# Reading a minibinder interface on a 4VR domain

The binder covers a mostly helical, largely hydrophobic surface, edged with polar and charged side chains, on the 4-vinyl reductase 4VR domain-containing protein from Levilinea saccharolytica.

Target sequence: MVLDGVQEIVGRVGLVAVLNLANLSHLSDPAAALKGTDLRALRRALEDLYGRRGGRGVLLRSGRAAFRPFLDHFGEELHLTQTEFRLQPAPVRIQAGLEAITGVLSQVGSSPLDFTETPDAWVWTQRGCWWCHPSESQEPVCQFAVGLLQEYLNWASGKVYHVEETACKGTGAEACVFHISKHPLD

Starting design, a 93-residue minibinder: YEELLREFAYDPEVYERMARVGLKFVEQGNLEGAEAALELAKQHAAVAKGLGARPGSVSDAEFEEFLARNISSRRIRELYRELIRRLDELRRQ

Modelled complex:
Amino acid sequence: MVLDGVQEIVGRVGLVAVLNLANLSHLSDPAAALKGTDLRALRRALEDLYGRRGGRGVLLRSGRAAFRPFLDHFGEELHLTQTEFRLQPAPVRIQAGLEAITGVLSQVGSSPLDFTETPDAWVWTQRGCWWCHPSESQEPVCQFAVGLLQEYLNWASGKVYHVEETACKGTGAEACVFHISKHPLD
Amino acid sequence: YEELLREFAYDPEVYERMARVGLKFVEQGNLEGAEAALELAKQHAAVAKGLGARPGSVSDAEFEEFLARNISSRRIRELYRELIRRLDELRRQ
Repeated sequence: MVLDGVQEIVGRVGLVAVLNLANLSHLSDPAAALKGTDLRALRRALEDLYGRRGGRGVLLRSGRAAFRPFLDHFGEELHLTQTEFRLQPAPVRIQAGLEAITGVLSQVGSSPLDFTETPDAWVWTQRGCWWCHPSESQEPVCQFAVGLLQEYLNWASGKVYHVEETACKGTGAEACVFHISKHPLD
Repeated sequence: YEELLREFAYDPEVYERMARVGLKFVEQGNLEGAEAALELAKQHAAVAKGLGARPGSVSDAEFEEFLARNISSRRIRELYRELIRRLDELRRQ
């Protein structure tokens, strides 16, 4: 999933460069399982190649690209590809899918993930961040997750939603918090 | 994939970073990494020239000409000349 997304954005050659920078060259299989330390190394490698701003953009795009492999791997298990799910209204699909994705990612990542809802937003909180070290940056750095959520919301609803990391452990916060406005941009 | 290549195809900072990454790999003796860094830079140039992102579509000489014509930085050109030279030396080991 993650390596699939990165390869889609930077290409096979770019993936080889990124994996070598991260000391992960033994993980040439896009389906390889990754640890949190591996993910942080990948983020830094992308920043080394494309700069802080460019690397964040690559991560965002990689997260969007990873949605299709995620769906292919987990979609049927989570009932996201079933006709019954696809016939539900978009708000129902968004809620159910976010809950399902939260459950899978919490289990796979062995990291606490909380999903909550406010009147105006869905809020996704990750206390054990995969992508950042505490207080390493002045700006949020977990753009892969932002991109994945954006693509899921677009796939589920046909609309573009604002997804923002409003708090990041990399900037000194206690958790990485992602806000999804319930008002689509279009 | 080509969207990213086009976005940074004329960005001197990105080319400089890729050159420095390649040289770092050469210092480590990492031929695979150094070749990947150079080829990635050449793929950015290939898309800018309209050749598509196929590996090997741009020679070292064509890439150097692209840099001279479009990036206008002697430092970046010198970095890539050094990378290409050092990479050739590493290949012969």

All structures and outcomes here are computed, by predicting each complex and assessing its interface, and none is measured. Each round changes the binder and is compared with the best design so far.

## Round 1: Leu5Phe and Leu40Phe

Q: Binder Leu5, in helix 1, has no steady contact, while Leu40, in helix 3, rests on target Gly14. What happens when both become phenylalanine?

A: Predicted binding is greatly improved, and both changes are carried forward. Phe5 reaches target Val10, and Phe40 spans Val10, Gly14 and Tyr50. Binder Met18 also meets Tyr50, although His44 stops packing there. The rings probably fill hydrophobic space more completely, but their contributions cannot be separated here.

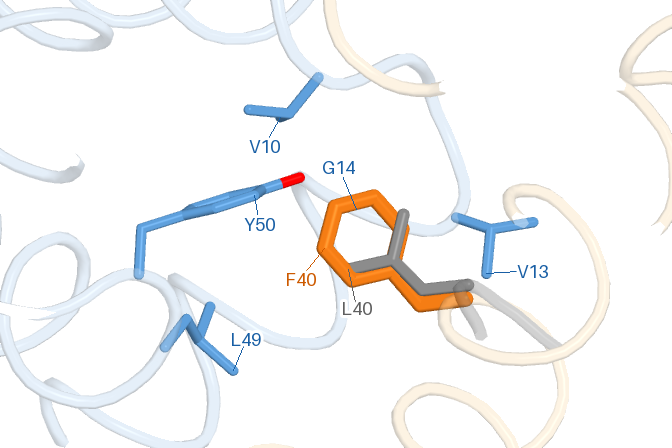
Leu40Phe is shown with target Val10, Gly14 and Tyr50, with the old side chain gray, the new one orange and the target's residues blue. Each close-up shows one of several predicted models, with close polar atoms joined by dashes; the text follows the consensus of the predictions, so the two can differ.

## Round 2: Arg17Glu

Q: Binder Arg17, in helix 2, hydrogen-bonds to the backbone of target Asp48 and lies along Leu49, Tyr50 and Gly51. What does reversing its charge do?

A: The change is computed to be highly unfavorable. Glu17 only grazes target Asp48 and Leu49. It is shorter, cannot donate that hydrogen bond and is probably repelled by this acidic edge.

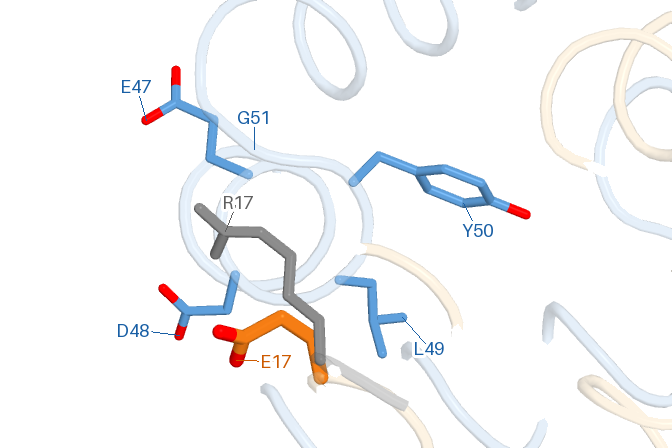
Arg17Glu is shown beside target Glu47 through Gly51.

## Round 3: Phe8Met and Val21Arg

Q: Binder Phe8, in helix 1, sits against target Tyr50, and binder Val21, in helix 2, against target Leu21 and Leu49. How do methionine and arginine fare?

A: The modelled interaction gets much weaker. The binder cannot be placed reliably, so its contacts are unknown. Losing a ring or putting a charge between leucines could each be responsible.

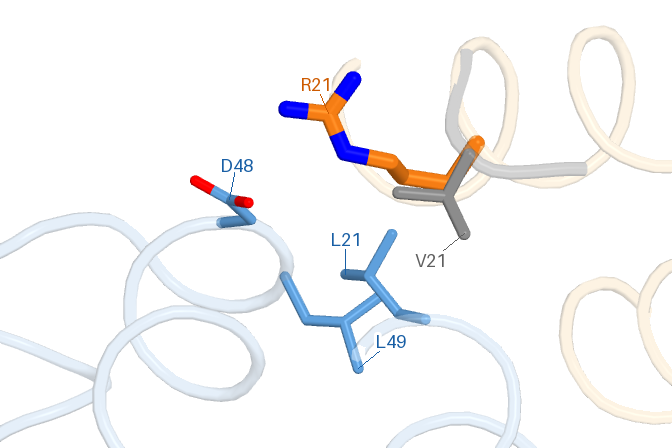
Val21Arg is shown with target Leu21, Asp48 and Leu49.

## Round 4: Leu4Ser and Ala36Ile

Q: Binder Leu4, in helix 1, touches target Ile9, Val10, Tyr50 and Val58. Binder Ala36, in helix 3, touches target Val16 and Ala17. What if the first shrinks and the second grows?

A: Predicted binding is reduced. Ser4 retains only target Ile9. Ile36 keeps alanine's partners, but binder Asn30 and Glu32 lose their hydrogen bonds to target Asn20. Lost hydrophobic packing, crowding or both may explain it.

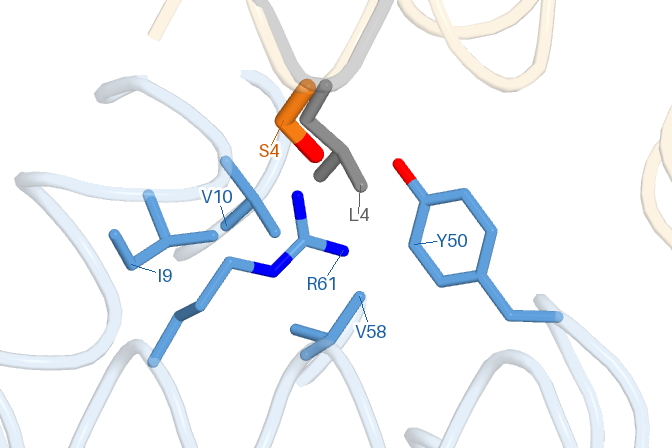
Leu4Ser is shown among target Ile9, Val10, Tyr50 and Val58.

## Round 5: His44Phe

Q: Binder His44, in helix 3, hydrogen-bonds to target Tyr50. What is the effect of a nonpolar ring?

A: It is predicted to weaken binding sharply. Phe44 lies against Tyr50 without the hydrogen bond, and binder Val14 loses contact with that tyrosine. The tyrosine's hydroxyl likely needs a polar partner.

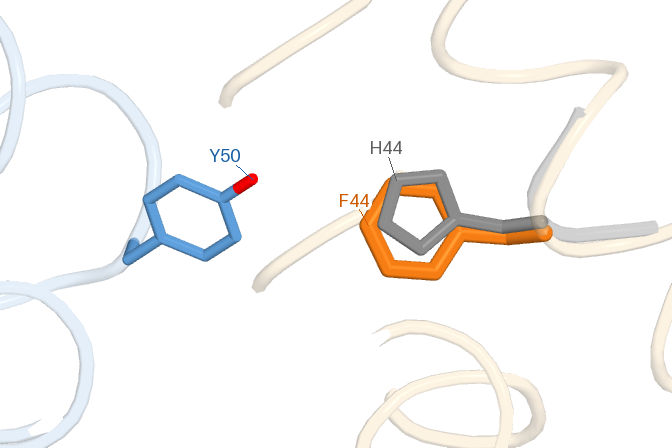
His44Phe is shown next to target Tyr50.

## Round 6: Asn30Glu and Gln43Arg

Q: Binder Asn30, in a loop, hydrogen-bonds to target Asn20, and binder Gln43, in helix 3, leans on target Val13. What follows when both become charged?

A: The pair is computed to be very unfavorable. Glu30 finds no steady partner, Arg43 scarcely reaches target Val13, and binder Glu32 lets go of target Val16 and Asn20. Disrupted bonding around Asn20 may contribute, though neither change is tested alone.

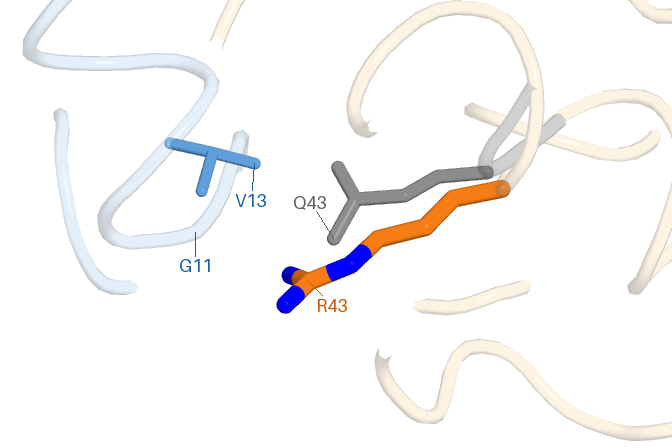
Gln43Arg is shown near target Gly11 and Val13.

## Round 7: Phe8Tyr and Gly33Asn

Q: Binder Phe8 contacts target Tyr50, while binder Gly33, in helix 3, just brushes target Asn20. What does adding a polar group at each do?

A: Predicted binding is greatly reduced. Tyr8 still meets Tyr50, and Asn33 gains a hydrogen bond to Asn20. However, binder Arg17 loses target Tyr50 and Gly51, and binder Val21 loses target Leu49, suggesting that the added bulk displaces helix 2.

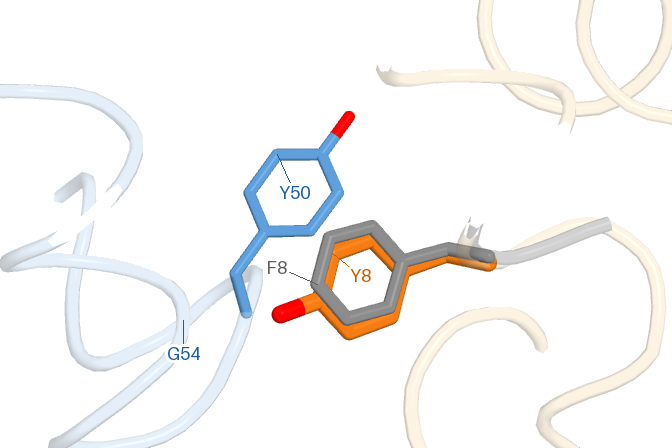
Phe8Tyr is shown with target Tyr50 and Gly54.

## Round 8: Val21Leu and Glu32Trp

Q: Binder Val21 touches target Leu21 and Leu49. Binder Glu32, in helix 3, touches target Val16 and hydrogen-bonds to Asn20. How do larger hydrophobic residues compare?

A: The modelled interaction gets far weaker. Both keep their neighbours, but Trp32 makes no hydrogen bond, and binder Phe5 and Arg17 lose packing. The missing bond or crowding from either residue could be the cause.

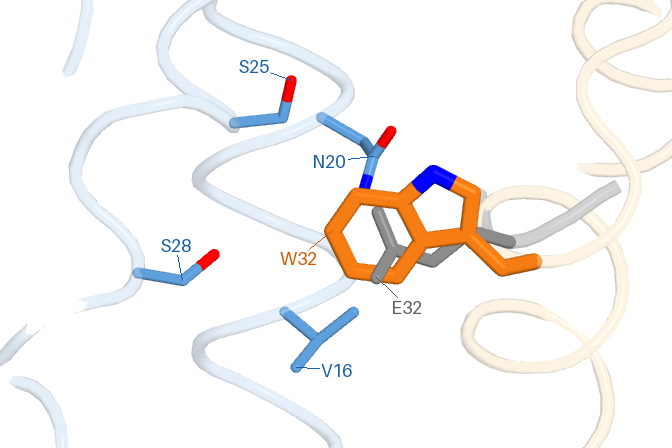
Glu32Trp is shown with target Val16, Asn20, Ser25 and Ser28.

## Round 9: Ala36Val

Q: Binder Ala36 faces target Val16 and Ala17. What does a modest enlargement do?

A: Predicted binding is essentially unchanged, and alanine stays. Val36 has the same partners. Binder Phe40 gains target Val13 and Ala17, while binder Arg17 and Asn30 lose their hydrogen bonds, so gains and losses may cancel.

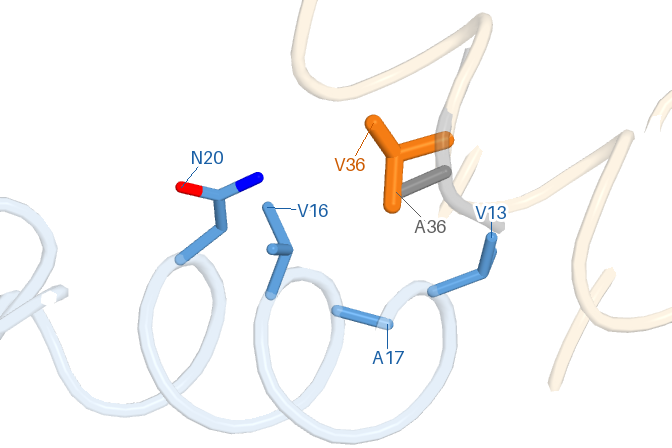
Ala36Val is shown facing target Val16 and Ala17.

## Round 10: Phe8Leu and Arg17Lys

Q: Binder Phe8 and Arg17 both contact target Tyr50, with Arg17 also touching Asp48, Leu49 and Gly51. What happens with replacements that preserve hydrophobicity and charge, respectively?

A: Together they are predicted to weaken binding severely, and no dependable binding position emerges. The flat ring, the flat guanidinium group or both may matter for their shape.

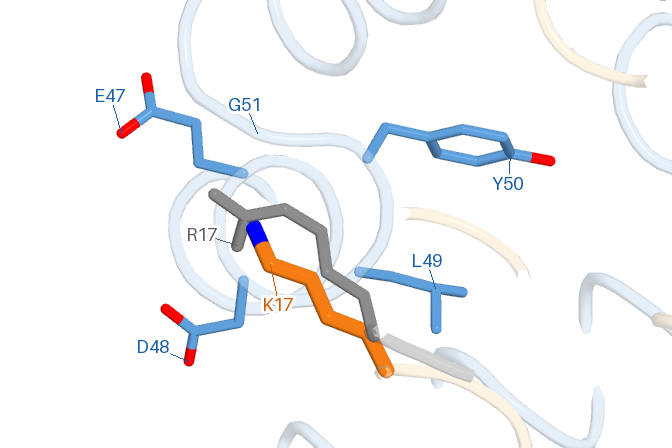
Arg17Lys is shown alongside target Asp48, Leu49, Tyr50 and Gly51.

## Round 11: Phe40Ile

Q: Binder Phe40 bridges target Val10, Gly14 and Tyr50. How does a branched aliphatic side chain do there?

A: It is computed to be strongly unfavorable. Ile40 keeps target Gly14 and gains Leu49, but reaches neither Val10 nor Tyr50. Like the original leucine, it seems too small to span the hollow beside the glycine.

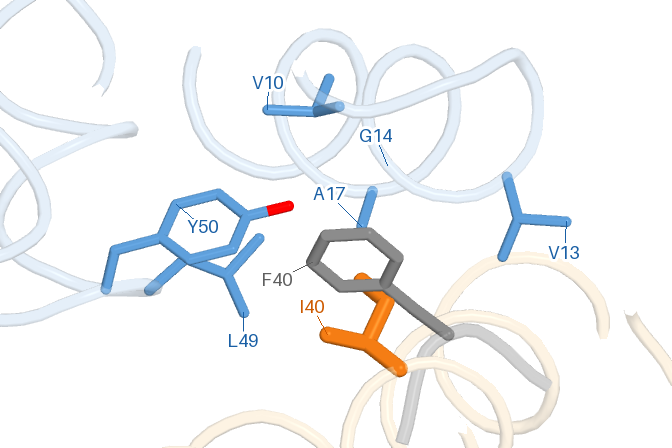
Phe40Ile is shown among target Val10, Gly14, Leu49 and Tyr50.

## Round 12: Leu4Val

Q: Binder Leu4 nestles among target Ile9, Val10, Tyr50 and Val58. What comes of shortening it to valine?

A: The modelled interaction gets stronger, and Val4 is carried forward. It trades target Val10 for Arg61, while binder Glu3 forms a salt bridge with Arg61 and binder Phe8 reaches target Gly54. Valine probably lets helix 1 settle differently while preserving hydrophobic packing that serine lacks.

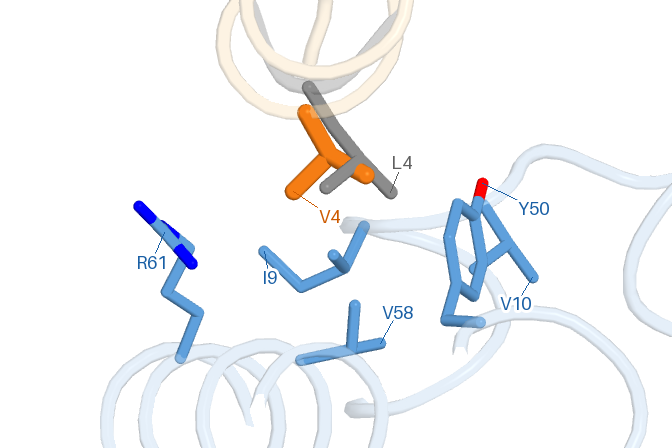
Leu4Val is shown with target Ile9, Tyr50, Val58 and Arg61.

## Round 13: Phe8Val and Arg17Met

Q: Binder Phe8 now covers target Tyr50 and Gly54, and binder Arg17 still runs from target Asp48 to Gly51. What do valine and methionine do in their places?

A: Predicted binding is reduced. Val8 hardly reaches Tyr50. Met17 lies on Asp48, Tyr50 and Gly51 without a hydrogen bond, and binder Glu3 loses its salt bridge. Poorer coverage of Tyr50 may contribute, but the changes cannot be disentangled.

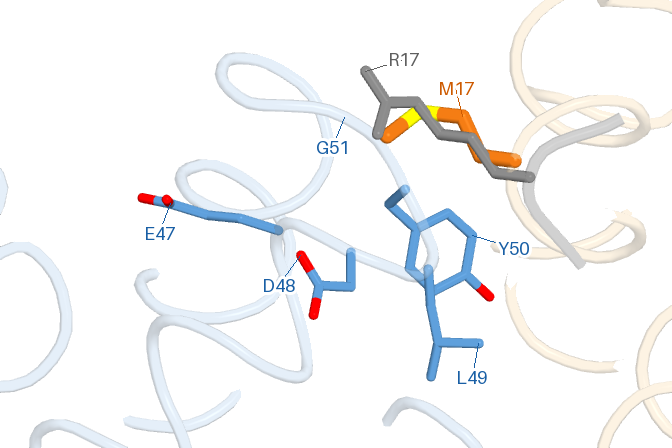
Arg17Met is shown with target Asp48, Tyr50 and Gly51.

## Round 14: Ala37Ile and Glu64Gln

Q: Binder Ala37, in helix 3, only skims target Ala17, and binder Glu64, in helix 4, has no steady contact. What results from enlarging one and neutralizing the other?

A: The pair is computed to be about neutral and is not kept. Ile37 contacts target Ala17 and Leu49, while Gln64 stays off the interface. Binder Arg17 loses its hydrogen bond and its contacts with target Tyr50 and Gly51, perhaps offsetting the gain.

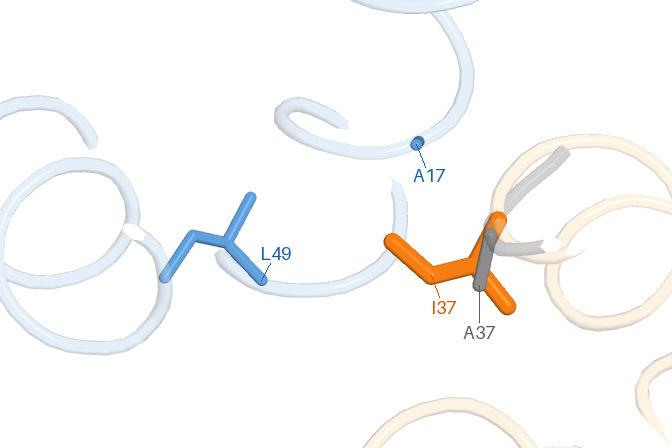
Ala37Ile is shown with target Ala17 and Leu49.

## Round 15: Ala37Ile

Q: Binder Ala37 again starts in faint contact with target Ala17. What does isoleucine do alone?

A: Predicted binding is virtually unchanged, so alanine remains. The same contacts are gained and lost, which ties the trade to Ile37 and suggests that Glu64Gln does little.

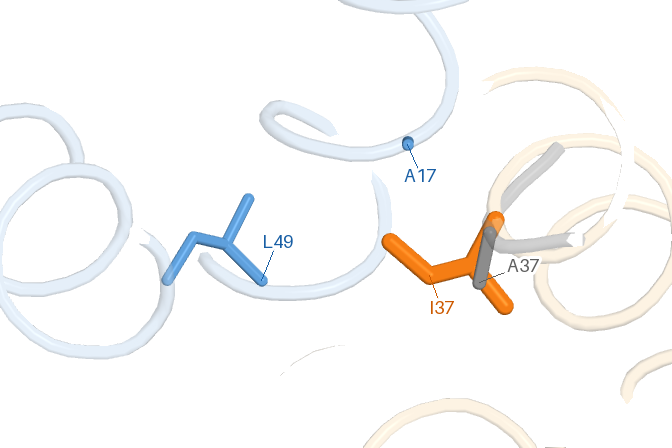
Ala37Ile is shown beside target Ala17 and Leu49.

## Round 16: Phe25Tyr and Gly33Leu

Q: Binder Phe25, in helix 2, rests on target Asn20 and Leu21, and binder Gly33 grazes Asn20. How do an added hydroxyl and a leucine side chain fare?

A: The modelled interaction gets much weaker. Tyr25 hydrogen-bonds to the backbone of both target residues and Leu33 presses on Asn20, but binder Arg17 and Asn30 lose their hydrogen bonds. As with Asn33, there may be too little room, although position 33 never changes alone.

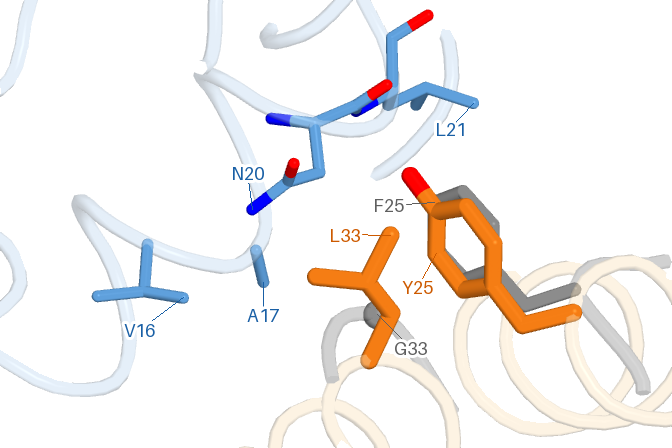
Phe25Tyr and Gly33Leu are shown near target Asn20 and Leu21.

## Round 17: Tyr1Ser and Glu65Ala

Q: Binder Tyr1, at the chain's tip, touches target Gly11, while binder Glu65, in helix 4, has no steady partner. What happens when both are trimmed?

A: This is predicted to strengthen binding, and both changes are carried forward. Ser1 lightly brushes target Glu8 and Ile9, and Ala65 has no steady contact. The contacts do not explain the gain or show which change provides it.

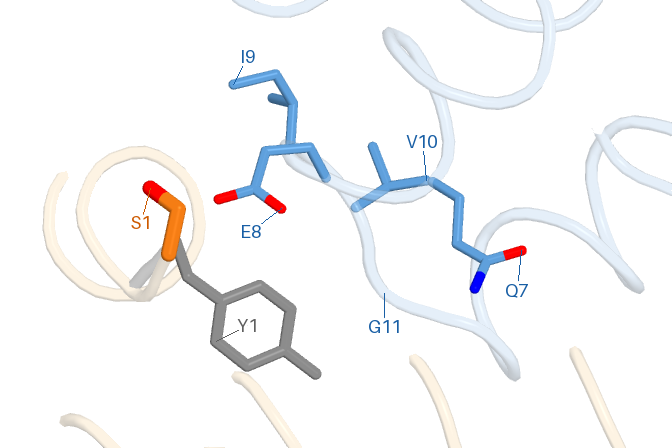
Tyr1Ser is shown with target Glu8, Ile9 and Gly11.

## Round 18: Ala37Asn and Pro55Leu

Q: Binder Ala37 skims target Ala17, and binder Pro55, in a loop, sits on target Val13. What do asparagine and leucine bring?

A: Predicted binding is about unchanged, and neither is kept. Asn37 only grazes target Ala17 and Leu49, Leu55 makes no steady contact, and binder Arg17 loses its hydrogen bond. Both positions appear fairly tolerant.

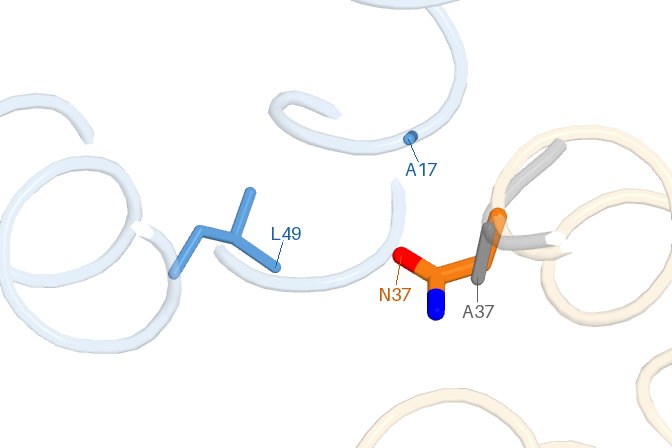
Ala37Asn is shown near target Ala17 and Leu49.

## The resulting design

The best design overall comes from round 17 and carries Tyr1Ser, Leu4Val, Leu5Phe, Leu40Phe and Glu65Ala. Its predicted binding is greatly improved over the start, and its interface is modelled with confidence.

Final sequence: SEEVFREFAYDPEVYERMARVGLKFVEQGNLEGAEAALEFAKQHAAVAKGLGARPGSVSDAEFEAFLARNISSRRIRELYRELIRRLDELRRQ

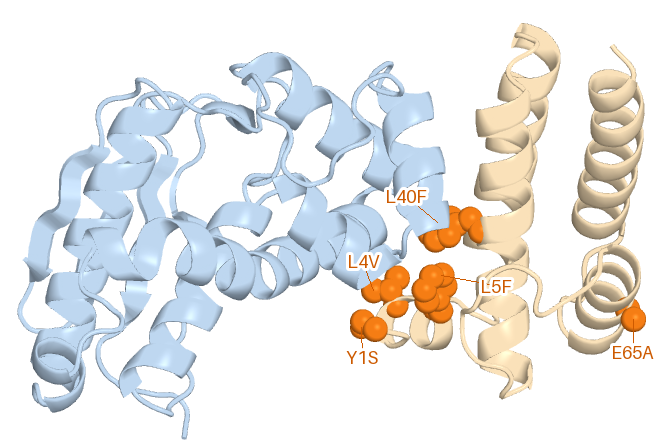
The whole final complex is shown with the target pale blue, the binder pale orange and the side chains that differ from the start as orange spheres.

## What this target wants from a binder

The predictions favor enclosing target Tyr50 with hydrophobic side chains and a polar partner. Single changes support an aromatic ring at binder position 40, a hydrogen-bonding histidine at 44 and arginine over glutamate at 17. Binder Phe8, Val14 and Met18 complete the enclosure. Every design replacing Phe8 is predicted to bind less well, though each has a second change.

In helix 1, the models favor a compact hydrophobic residue at binder position 4, with Phe5 on target Val10 and acidic residues at binder positions 3 and 7 facing target Arg61. Elsewhere they support keeping binder Val21 and Phe25 against target Leu21, and binder Asn30 and Glu32 bonded to target Asn20. Modest enlargement at binder position 36 or 37 brings no computed gain.

The predictions argue against a negative charge at binder position 17, a nonpolar ring at 44 and an aliphatic residue at 40. Less certainly, they discourage bulk at 21 or 33. A new contact is best judged alongside the contacts it displaces.